Biochemist: Which surface of the target does this minibinder cover? The target is a DUF4304 domain-containing protein from Stenotrophomonas, and the binder has 89 residues.

Target sequence: MKSSTVFSKCARKTGFAGTTTTRYRLLDDALLVVNHQRASESRGFYVNAGLYFPELLEHPLAPDDLETAFRYRSSIPTPHVDWRIEETPGLRRAFIQQDLEDLLQAGNRDGLKGLLLDALADVAGFAATHGNRESVRRLNRDGRFRAIIRREV

Starting binder sequence: MDMSGLFAGLSEDEQFEKLKELFIKYIKEDFEVSDNSPQLKDNASDIAQFYVDYNAGRISEEELRRFRENGGPSSLFVFAADAIEADYA

Here is the predicted structure of the unmutated complex.
């Protein structure tokens, strides 16, 4: 069982368009990106989440320009906000590396799918509400959202 | 243009630790991040090991290209790698 394939199917079902490993959703104030990253030290994987704020780009991008850039990977810069999906405030279920490894070892595709669908829906819900610069800065400053944040955010 | 010369005389383990330290340093210059962020530490370790493997000839040119073109967290650490290479070239 390839975790990237399960990730890709789950991300598509929760409204993320893109490639097998990197998918996006356009929001009102930002582009939300999710990414499957293979863990180098284990059989597990990470799911990364990121936000791009159009006003921080060199020039504003229309939705079609953003999709084209991600679809063909033409020079979209690093995310302005970058976090692991387990750090998303308000997840309905903990997203724990040991659980991922156990599901993969057992070949439990349905369990992995359920966990990913819940987490991807929850990160999308978080980003729909808080995917703006003011919310991200406030939550991070208050210790309620741990992320790697570009200084101009 | 080859980072292997920057650490001449270092074992792979020594190169790994040096690169990990440098990646964390260069990321923290441009980004606000908690000192104990598991995301920062894990990614710095993974990326440091990737470049150790590349310098040892274990990573193909296509693998490096795909790594550098991948969006999300990979591009963050590619930025740091390029800055390190420029400073130590």
């Amino acid at each position: 069982m390839k975790s990237s394939t399960v990730f890709s199917k789950c991300a598509r079902k929760t409204g993320f368009a893109g490639t097998t490993t990197t998918r996006y959703r356009l929001l009102d104030d930002a582009l939300l990106v999710v990414n499957h990253q293979r863990a180098s030290e284990s059989r597990g994987f990470y799911v990364n989440a990121g936000l791009y704020f159009p006003e921080l780009l060199e020039h504003p991008l229309a939705p079609d320009d953003l999709e084209t850039a991600f679809r063909y990977r033409s020079s979209i810069p690093t995310p302005h906000v970058d976090w692991r999906i387990e750090e998303t405030p308000g997840l309905r279920r903990a997203f724990i590396q040991q659980d991922l490894e156990d599901l993969l070892q057992a070949g439990n595709r349905d369990g992995l799918k359920g966990l990913l669908l819940d987490a991807l829906a929850d990160v999308a819900g978080f980003a729909a509400t808080h995917g703006n610069r003011e919310s991200v800065r406030r939550l991070n400053r208050d210790g309620r959202f741990r992320a790697i944040i570009r200084r101009e955010v | 243009m080859d980072m292997s010369g920057l650490f001449a005389g270092l074992s792979e383990d020594e190169q790994f630790e040096k690169l990990k330290e440098l990646f964390i340093k260069y990321i923290k210059e441009d980004f606000e991040v908690s000192d104990n962020s598991p995301q920062l530490k894990d990614n710095a370790s993974d990326i440091a090991q990737f470049y150790v493997d590349y310098n040892a000839g274990r990573i193909s040119e296509e693998e490096l290209r795909r790594f550098r073109e991948n969006g999300g967290p990979s591009s963050l650490f590619v930025f740091a790698a390029d800055a390190i290479e420029a400073d130590y070239a």

Structural biologist: It covers several strands and their adjoining loops. Binder residues 28 to 33 run along the target's Ile148 to Arg151, while binder helix 2 meets the target's Asp82, Trp83, Arg84, Arg146 and Ser40. Helix 4 reaches the target's Thr78 and Ile148. Every structure here, and every gain, loss or lack of change, is computed rather than measured.

Biochemist: How does the candidate p.Asp42Glu + p.Ser75Met compare with the start?

Structural biologist: It is predicted to diminish binding. Binder Asp42, in helix 2, only grazes the target's Tyr46 and Arg84, and Ser75, in helix 4, brushes the target's Thr78 and Pro79. With both side chains lengthened, the binder cannot be placed reliably. Crowding is possible, but neither edit can be singled out.

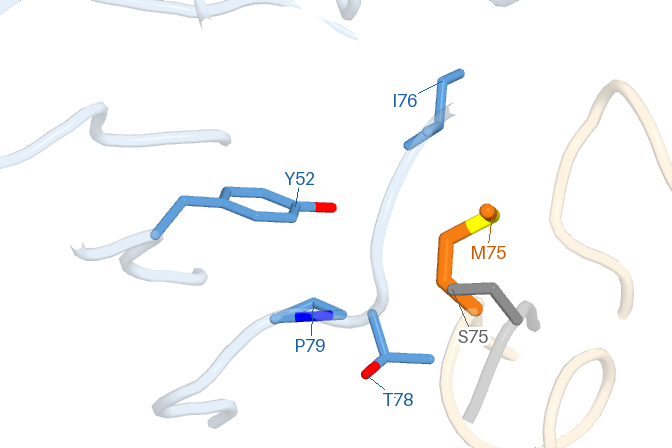
The p.Ser75Met edit, with the old side chain gray, the new one orange, and target Tyr52, Ile76, Thr78 and Pro79 blue. Throughout, dashed lines are the polar contacts of just the one model drawn; the discussion ignores those that don't recur across predictions.

Biochemist: What about p.Glu29Tyr + p.Pro38His?

Structural biologist: That pair is expected to hurt. Binder Glu29, in helix 1, hydrogen-bonds to target Arg151 through its backbone, and Pro38, in helix 2, rests against target Arg146. The candidate's position on the target is uncertain. Proline often suits the beginning of a helix, so losing it may matter, though the tyrosine could also be responsible.

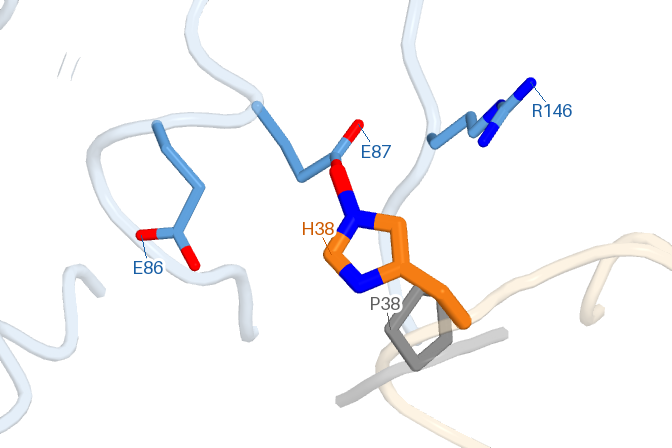
The p.Pro38His edit with target Glu86, Glu87 and Arg146.

Biochemist: And p.Val33Trp + p.Asp46Leu?

Structural biologist: Together they are predicted to diminish binding. The binder's loop residue Val33 lies against target Ile148, while Asp46 in helix 2 hydrogen-bonds to target Ser40. Leucine's side chain cannot make that bond, and tryptophan may be too large for valine's space. Both explanations are inferences, since no dependable arrangement emerges.

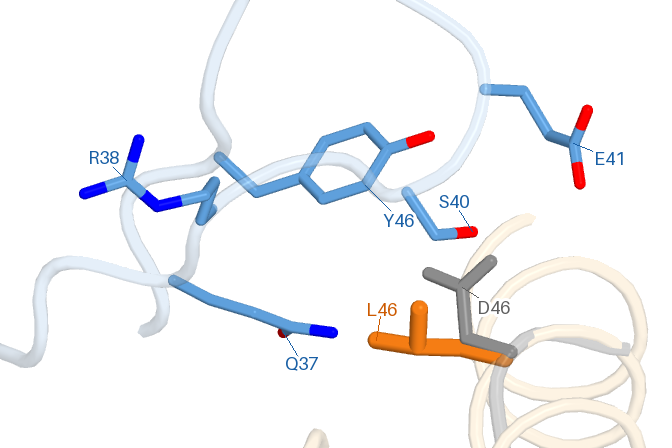
The p.Asp46Leu edit, overlaid on the earlier design's pose, with target Gln37, Arg38, Ser40, Glu41 and Tyr46.

Biochemist: What does p.Arg66Asp do?

Structural biologist: Here it is expected to hurt. Binder Arg66, in helix 3, has no consistent partner on the target, yet reversing its charge leaves the docking unresolved. The contacts do not explain this result.

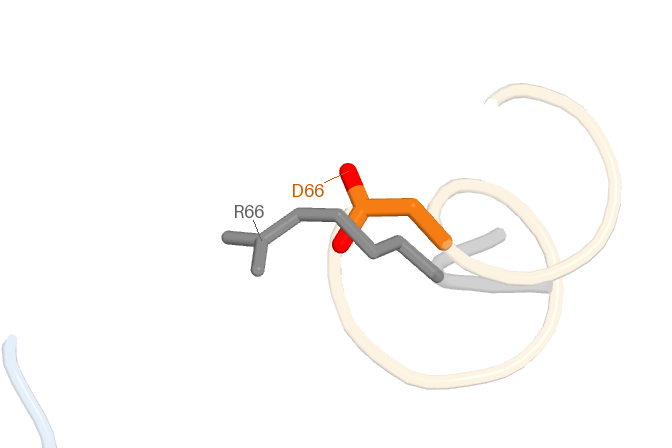
The p.Arg66Asp edit, overlaid on the earlier design's pose, with no target residue near enough to draw.

Biochemist: How does p.Glu29Tyr + p.Gln39Asn fare?

Structural biologist: This candidate is predicted to diminish binding. Binder Gln39, in helix 2, hydrogen-bonds to target Asp82 and nestles against Trp83, Arg84 and Ile148. Asparagine keeps the amide but is a carbon shorter, so it may not reach. There is no trustworthy complex to check, and the accompanying edit, where the binder backbone meets target Arg151, clouds the cause.

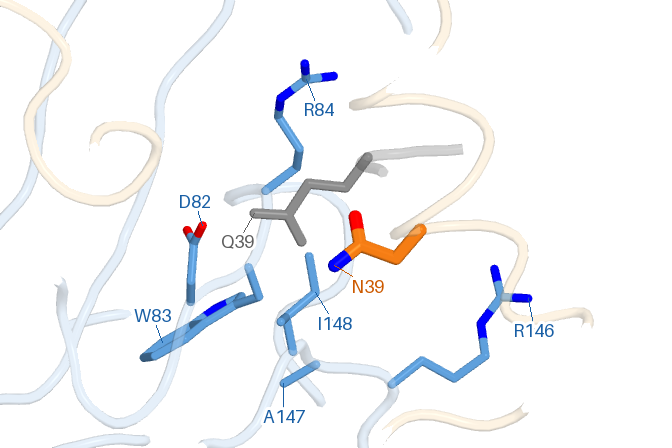
The p.Gln39Asn edit with target residues including Asp82, Trp83, Arg84 and Ile148.

Biochemist: And p.Gln39Trp by itself?

Structural biologist: It is expected to hurt. Glutamine's contacts around target Asp82 give way to an ill-defined complex. A bulky, rigid ring probably cannot reproduce the way a slender amide side chain fits and hydrogen-bonds there. The start remains the best design so far.

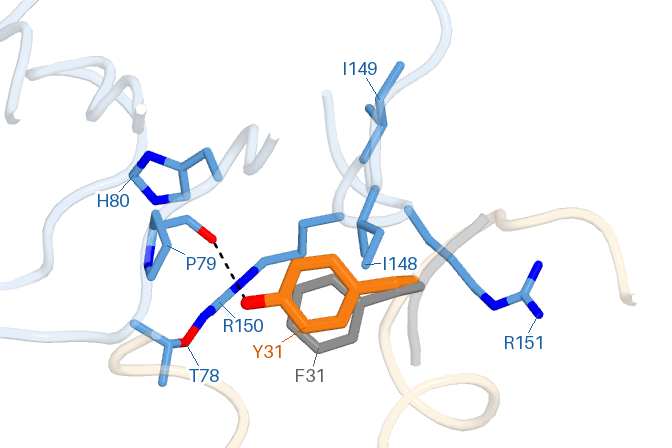
The p.Phe31Tyr edit with target Thr78 and Ile148 to Arg151.

Biochemist: Before carrying anything forward, what about p.Phe31Tyr + p.Pro73Gly, the candidate that precedes the tryptophan edit in the series?

Structural biologist: The combination is predicted to diminish binding. Both binder residues sit in loops. Phe31 lies across the target's Ile148, Ile149 and Arg150, while Pro73 skims the target's Gln37 and Asn48. An added hydroxyl might fit poorly, or glycine might loosen its loop, but the candidate has no reliable placement to distinguish these ideas. Neither this pair nor p.Gln39Trp is kept.

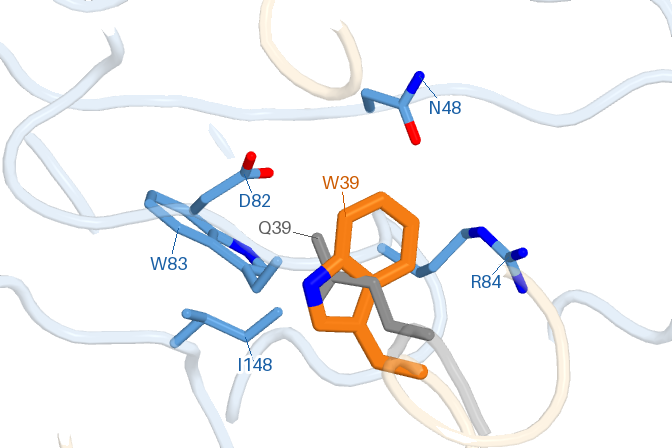
The p.Gln39Trp edit with target Asn48, Asp82, Trp83, Arg84 and Ile148.

Biochemist: What happens with p.Ser37Asn?

Structural biologist: It is predicted to boost binding greatly. Binder Ser37, in the loop before helix 2, makes no lasting contact, whereas asparagine rests against target Arg146. Binder Phe31 also picks up contact with target Thr78. The longer polar side chain plausibly spans a gap that serine leaves open. This becomes the best design so far.

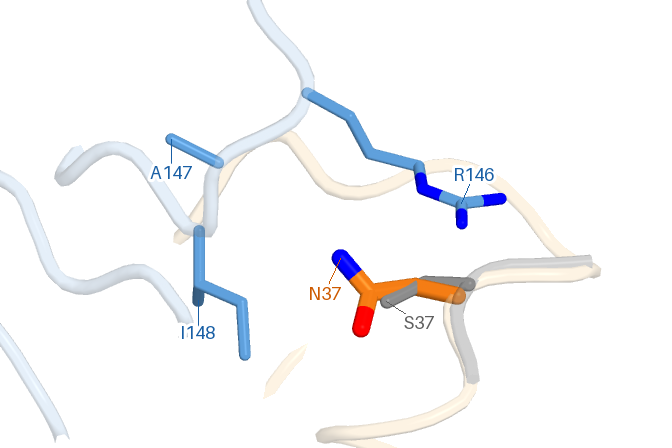
The p.Ser37Asn edit with target Arg146, Ala147 and Ile148.

Biochemist: With Asn37 carried forward, what does p.Leu76Gln do?

Structural biologist: It is expected to hurt. Binder Leu76, in helix 4, touches target Thr78 and Ile148. Glutamine keeps Thr78, loses Ile148 and hydrogen-bonds to target Asp82, while binder Phe79 gains contact with Thr78. A new hydrogen bond need not be a net gain, since polar groups give up water to form it. Leucine stays.

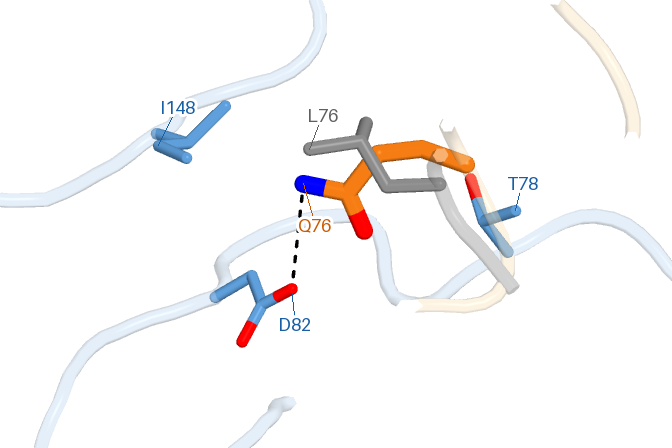
The p.Leu76Gln edit with target Thr78, Asp82 and Ile148.

Biochemist: How about p.Lys28Ile?

Structural biologist: That edit is predicted to diminish binding sharply. Binder Lys28, in helix 1, bonds to target Arg151 through its backbone, and with isoleucine the binder has no convincing position. Isoleucine offers the same backbone groups, so the contact alone gives no explanation. Its branched side chain might disturb the end of the helix.

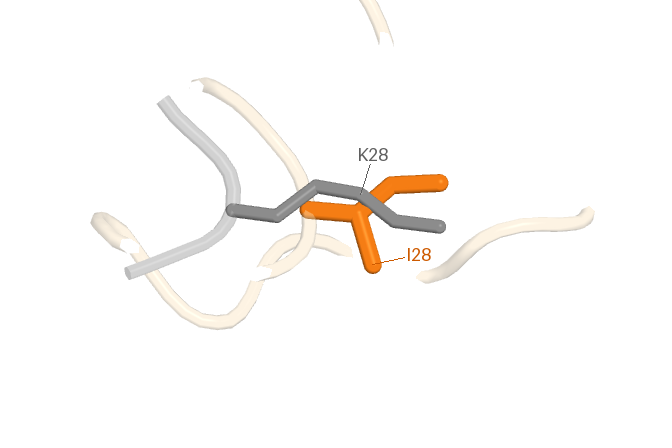
The p.Lys28Ile edit, with no target residue close enough to show.

Biochemist: And p.Leu76Glu?

Structural biologist: Glutamate is expected to help. It retains leucine's contact with target Thr78 and trades Ile148 for Asp82. Two nearby negative charges would normally be unfavorable, so the benefit may arise elsewhere. Binder Glu32 gains a hydrogen bond to target Asn140, binder Gln39 to target Asn48, and binder Glu69 to the backbone of target Arg73, although binder Phe31 leaves Thr78. Given glutamine's result, polarity alone is not the explanation. Glu76 joins Asn37 in the best design so far.

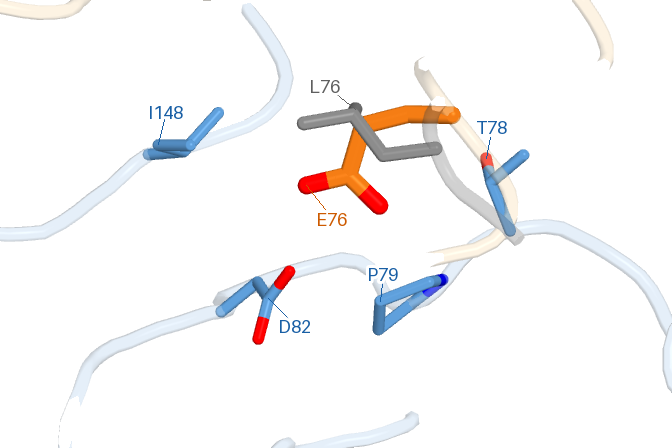
The p.Leu76Glu edit with target Thr78, Pro79, Asp82 and Ile148.

Biochemist: What is the effect of p.Glu69Asp?

Structural biologist: Predicted binding is essentially unchanged. Binder Glu69, in helix 3, hydrogen-bonds with target Arg73 and Ser74. Aspartate loses some of that bonding, but keeps the backbone pairing with Arg73 and a bond to Ser74, and adds contact with target Tyr72. These changes may offset each other. Glu69 is retained.

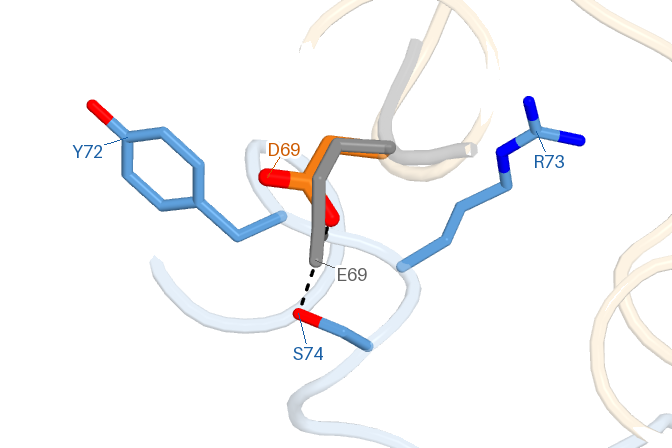
The p.Glu69Asp edit with target Tyr72, Arg73 and Ser74.

Biochemist: What about p.Arg66Asp + p.Pro73Ile?

Structural biologist: This pair is predicted to boost binding, and both edits are carried forward. Binder position 66 still lacks a steady partner, and position 73 keeps the backbone bond to target Arg73 that proline makes by this stage. The gains are next door: binder Gly71 pairs with the backbone of target Arg38, and the backbone of binder Gly72 bonds to target Asn35 and Asn48. Binder Glu69 and Gly72 each give up bonding to Arg73, Glu69 only in part, and binder Gln39 loses packing against target Asp82.

Replacing proline may let the loop settle differently. Still, neither edit is isolated here, because the earlier p.Arg66Asp candidate has a different background.

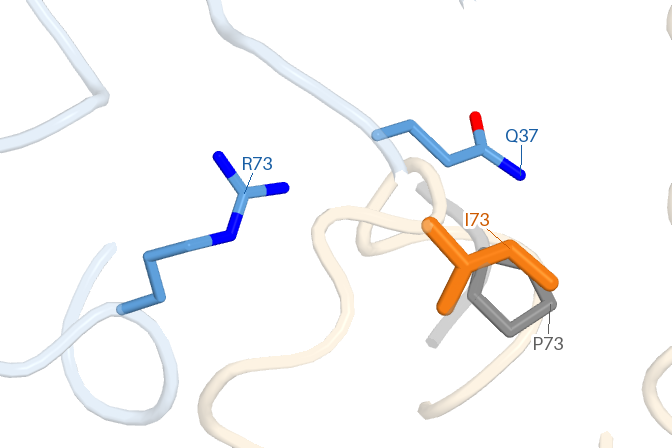
The p.Pro73Ile edit with target Gln37 and Arg73.

Biochemist: How does p.Phe50His turn out?

Structural biologist: It is expected to help and enters the best design so far. Binder Phe50, in helix 2, has no persistent target contact, and histidine only just reaches target Ser40. Meanwhile, binder Glu76 loses a contact with target Pro79. A smaller, polar ring may suit this edge of the site, but such light contact explains little.

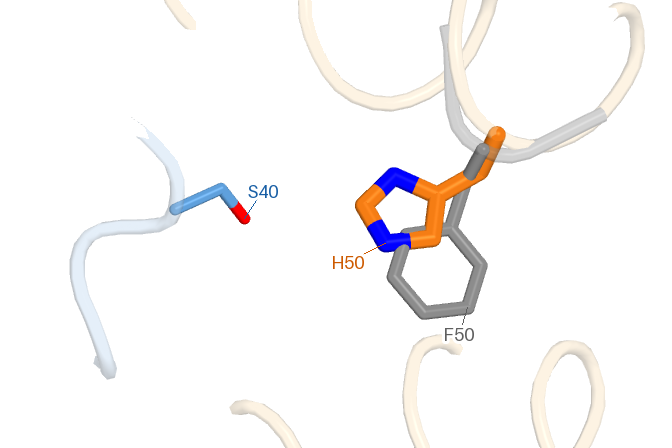
The p.Phe50His edit with target Ser40.

Biochemist: And p.Ile73Ser?

Structural biologist: Serine is expected to hurt considerably. Like isoleucine, it grazes target Gln37, and it also brushes target Phe70. Elsewhere, binder Asn37 loses target Arg146, binder Asn43 its bond to target Arg84, and binder Gly71 its pairing with target Arg38. New contacts from binder Asn36, Gln39 and Gly72 apparently do not compensate. Isoleucine, which stays, may hold the loop in a shape that supports the wider interface.

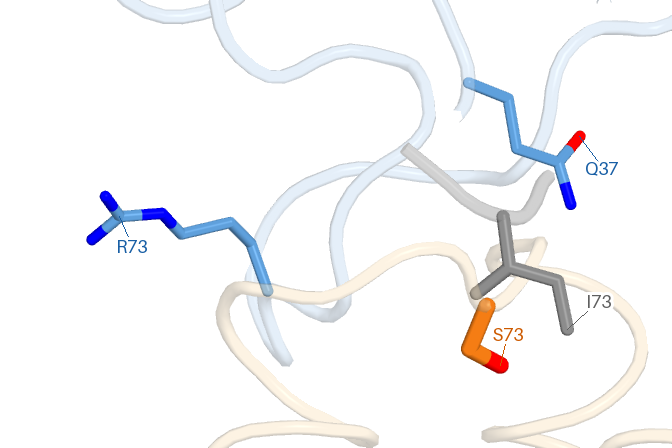
The p.Ile73Ser edit with target Gln37 and Arg73.

Biochemist: What does p.Phe31Leu do?

Structural biologist: It is predicted to diminish binding severely. Binder Phe31 covers target Ile148, Ile149 and Arg150 while its backbone bonds to Arg151. With leucine, no credible binding arrangement remains. Since leucine is also hydrophobic, the ring's size and flat shape probably matter. Phenylalanine stays.

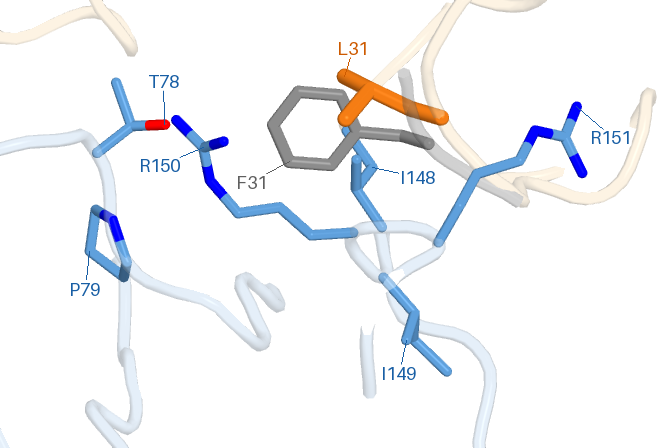
The p.Phe31Leu edit with target Thr78, Pro79 and Ile148 to Arg151.

Biochemist: Which design is best overall?

Structural biologist: It carries p.Ser37Asn + p.Phe50His + p.Arg66Asp + p.Pro73Ile + p.Leu76Glu. Together these are predicted to boost binding greatly over the start, with a confidently modelled interface.

Final binder sequence: MDMSGLFAGLSEDEQFEKLKELFIKYIKEDFEVSDNNPQLKDNASDIAQHYVDYNAGRISEEELRDFRENGGISSEFVFAADAIEADYA

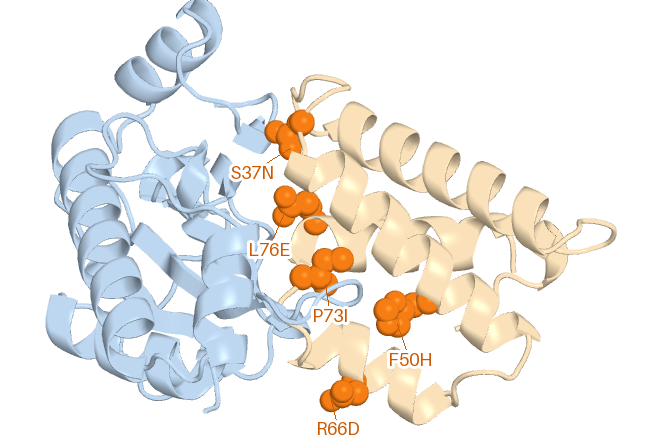
The whole final complex, with the target pale blue, the binder pale orange and side chains that differ from the start as orange spheres.

Biochemist: So what does this target want from a binder?

Structural biologist: The predictions favor backbone hydrogen bonds from binder residues 28 to 32 to target Ile149 and Arg151, with Phe31 and Val33 supplying nonpolar packing. They favor binder Asn37 and Pro38 against target Arg146, and glutamine at 39 reaching target Asn48 and Asp82. Along helix 2, binder Asp42 forms a salt bridge with target Arg84, binder Asn43 bonds to target Gln37 and Arg84, and binder Asp46 to target Ser40.

The preferred design also presents the backbone of Gly71 and Gly72 to the target's strands, with isoleucine at 73, histidine at 50 and glutamate at 76. Its Asp66 forms a salt bridge with target Arg38 in the final model, and either acidic residue serves at 69.

The predictions argue most strongly against isoleucine at 28, leucine at 31 and serine at 73, and also against tryptophan at 39 and glutamine at 76. They favor care even where a residue binds only through its backbone, since its side chain may help hold that backbone in place.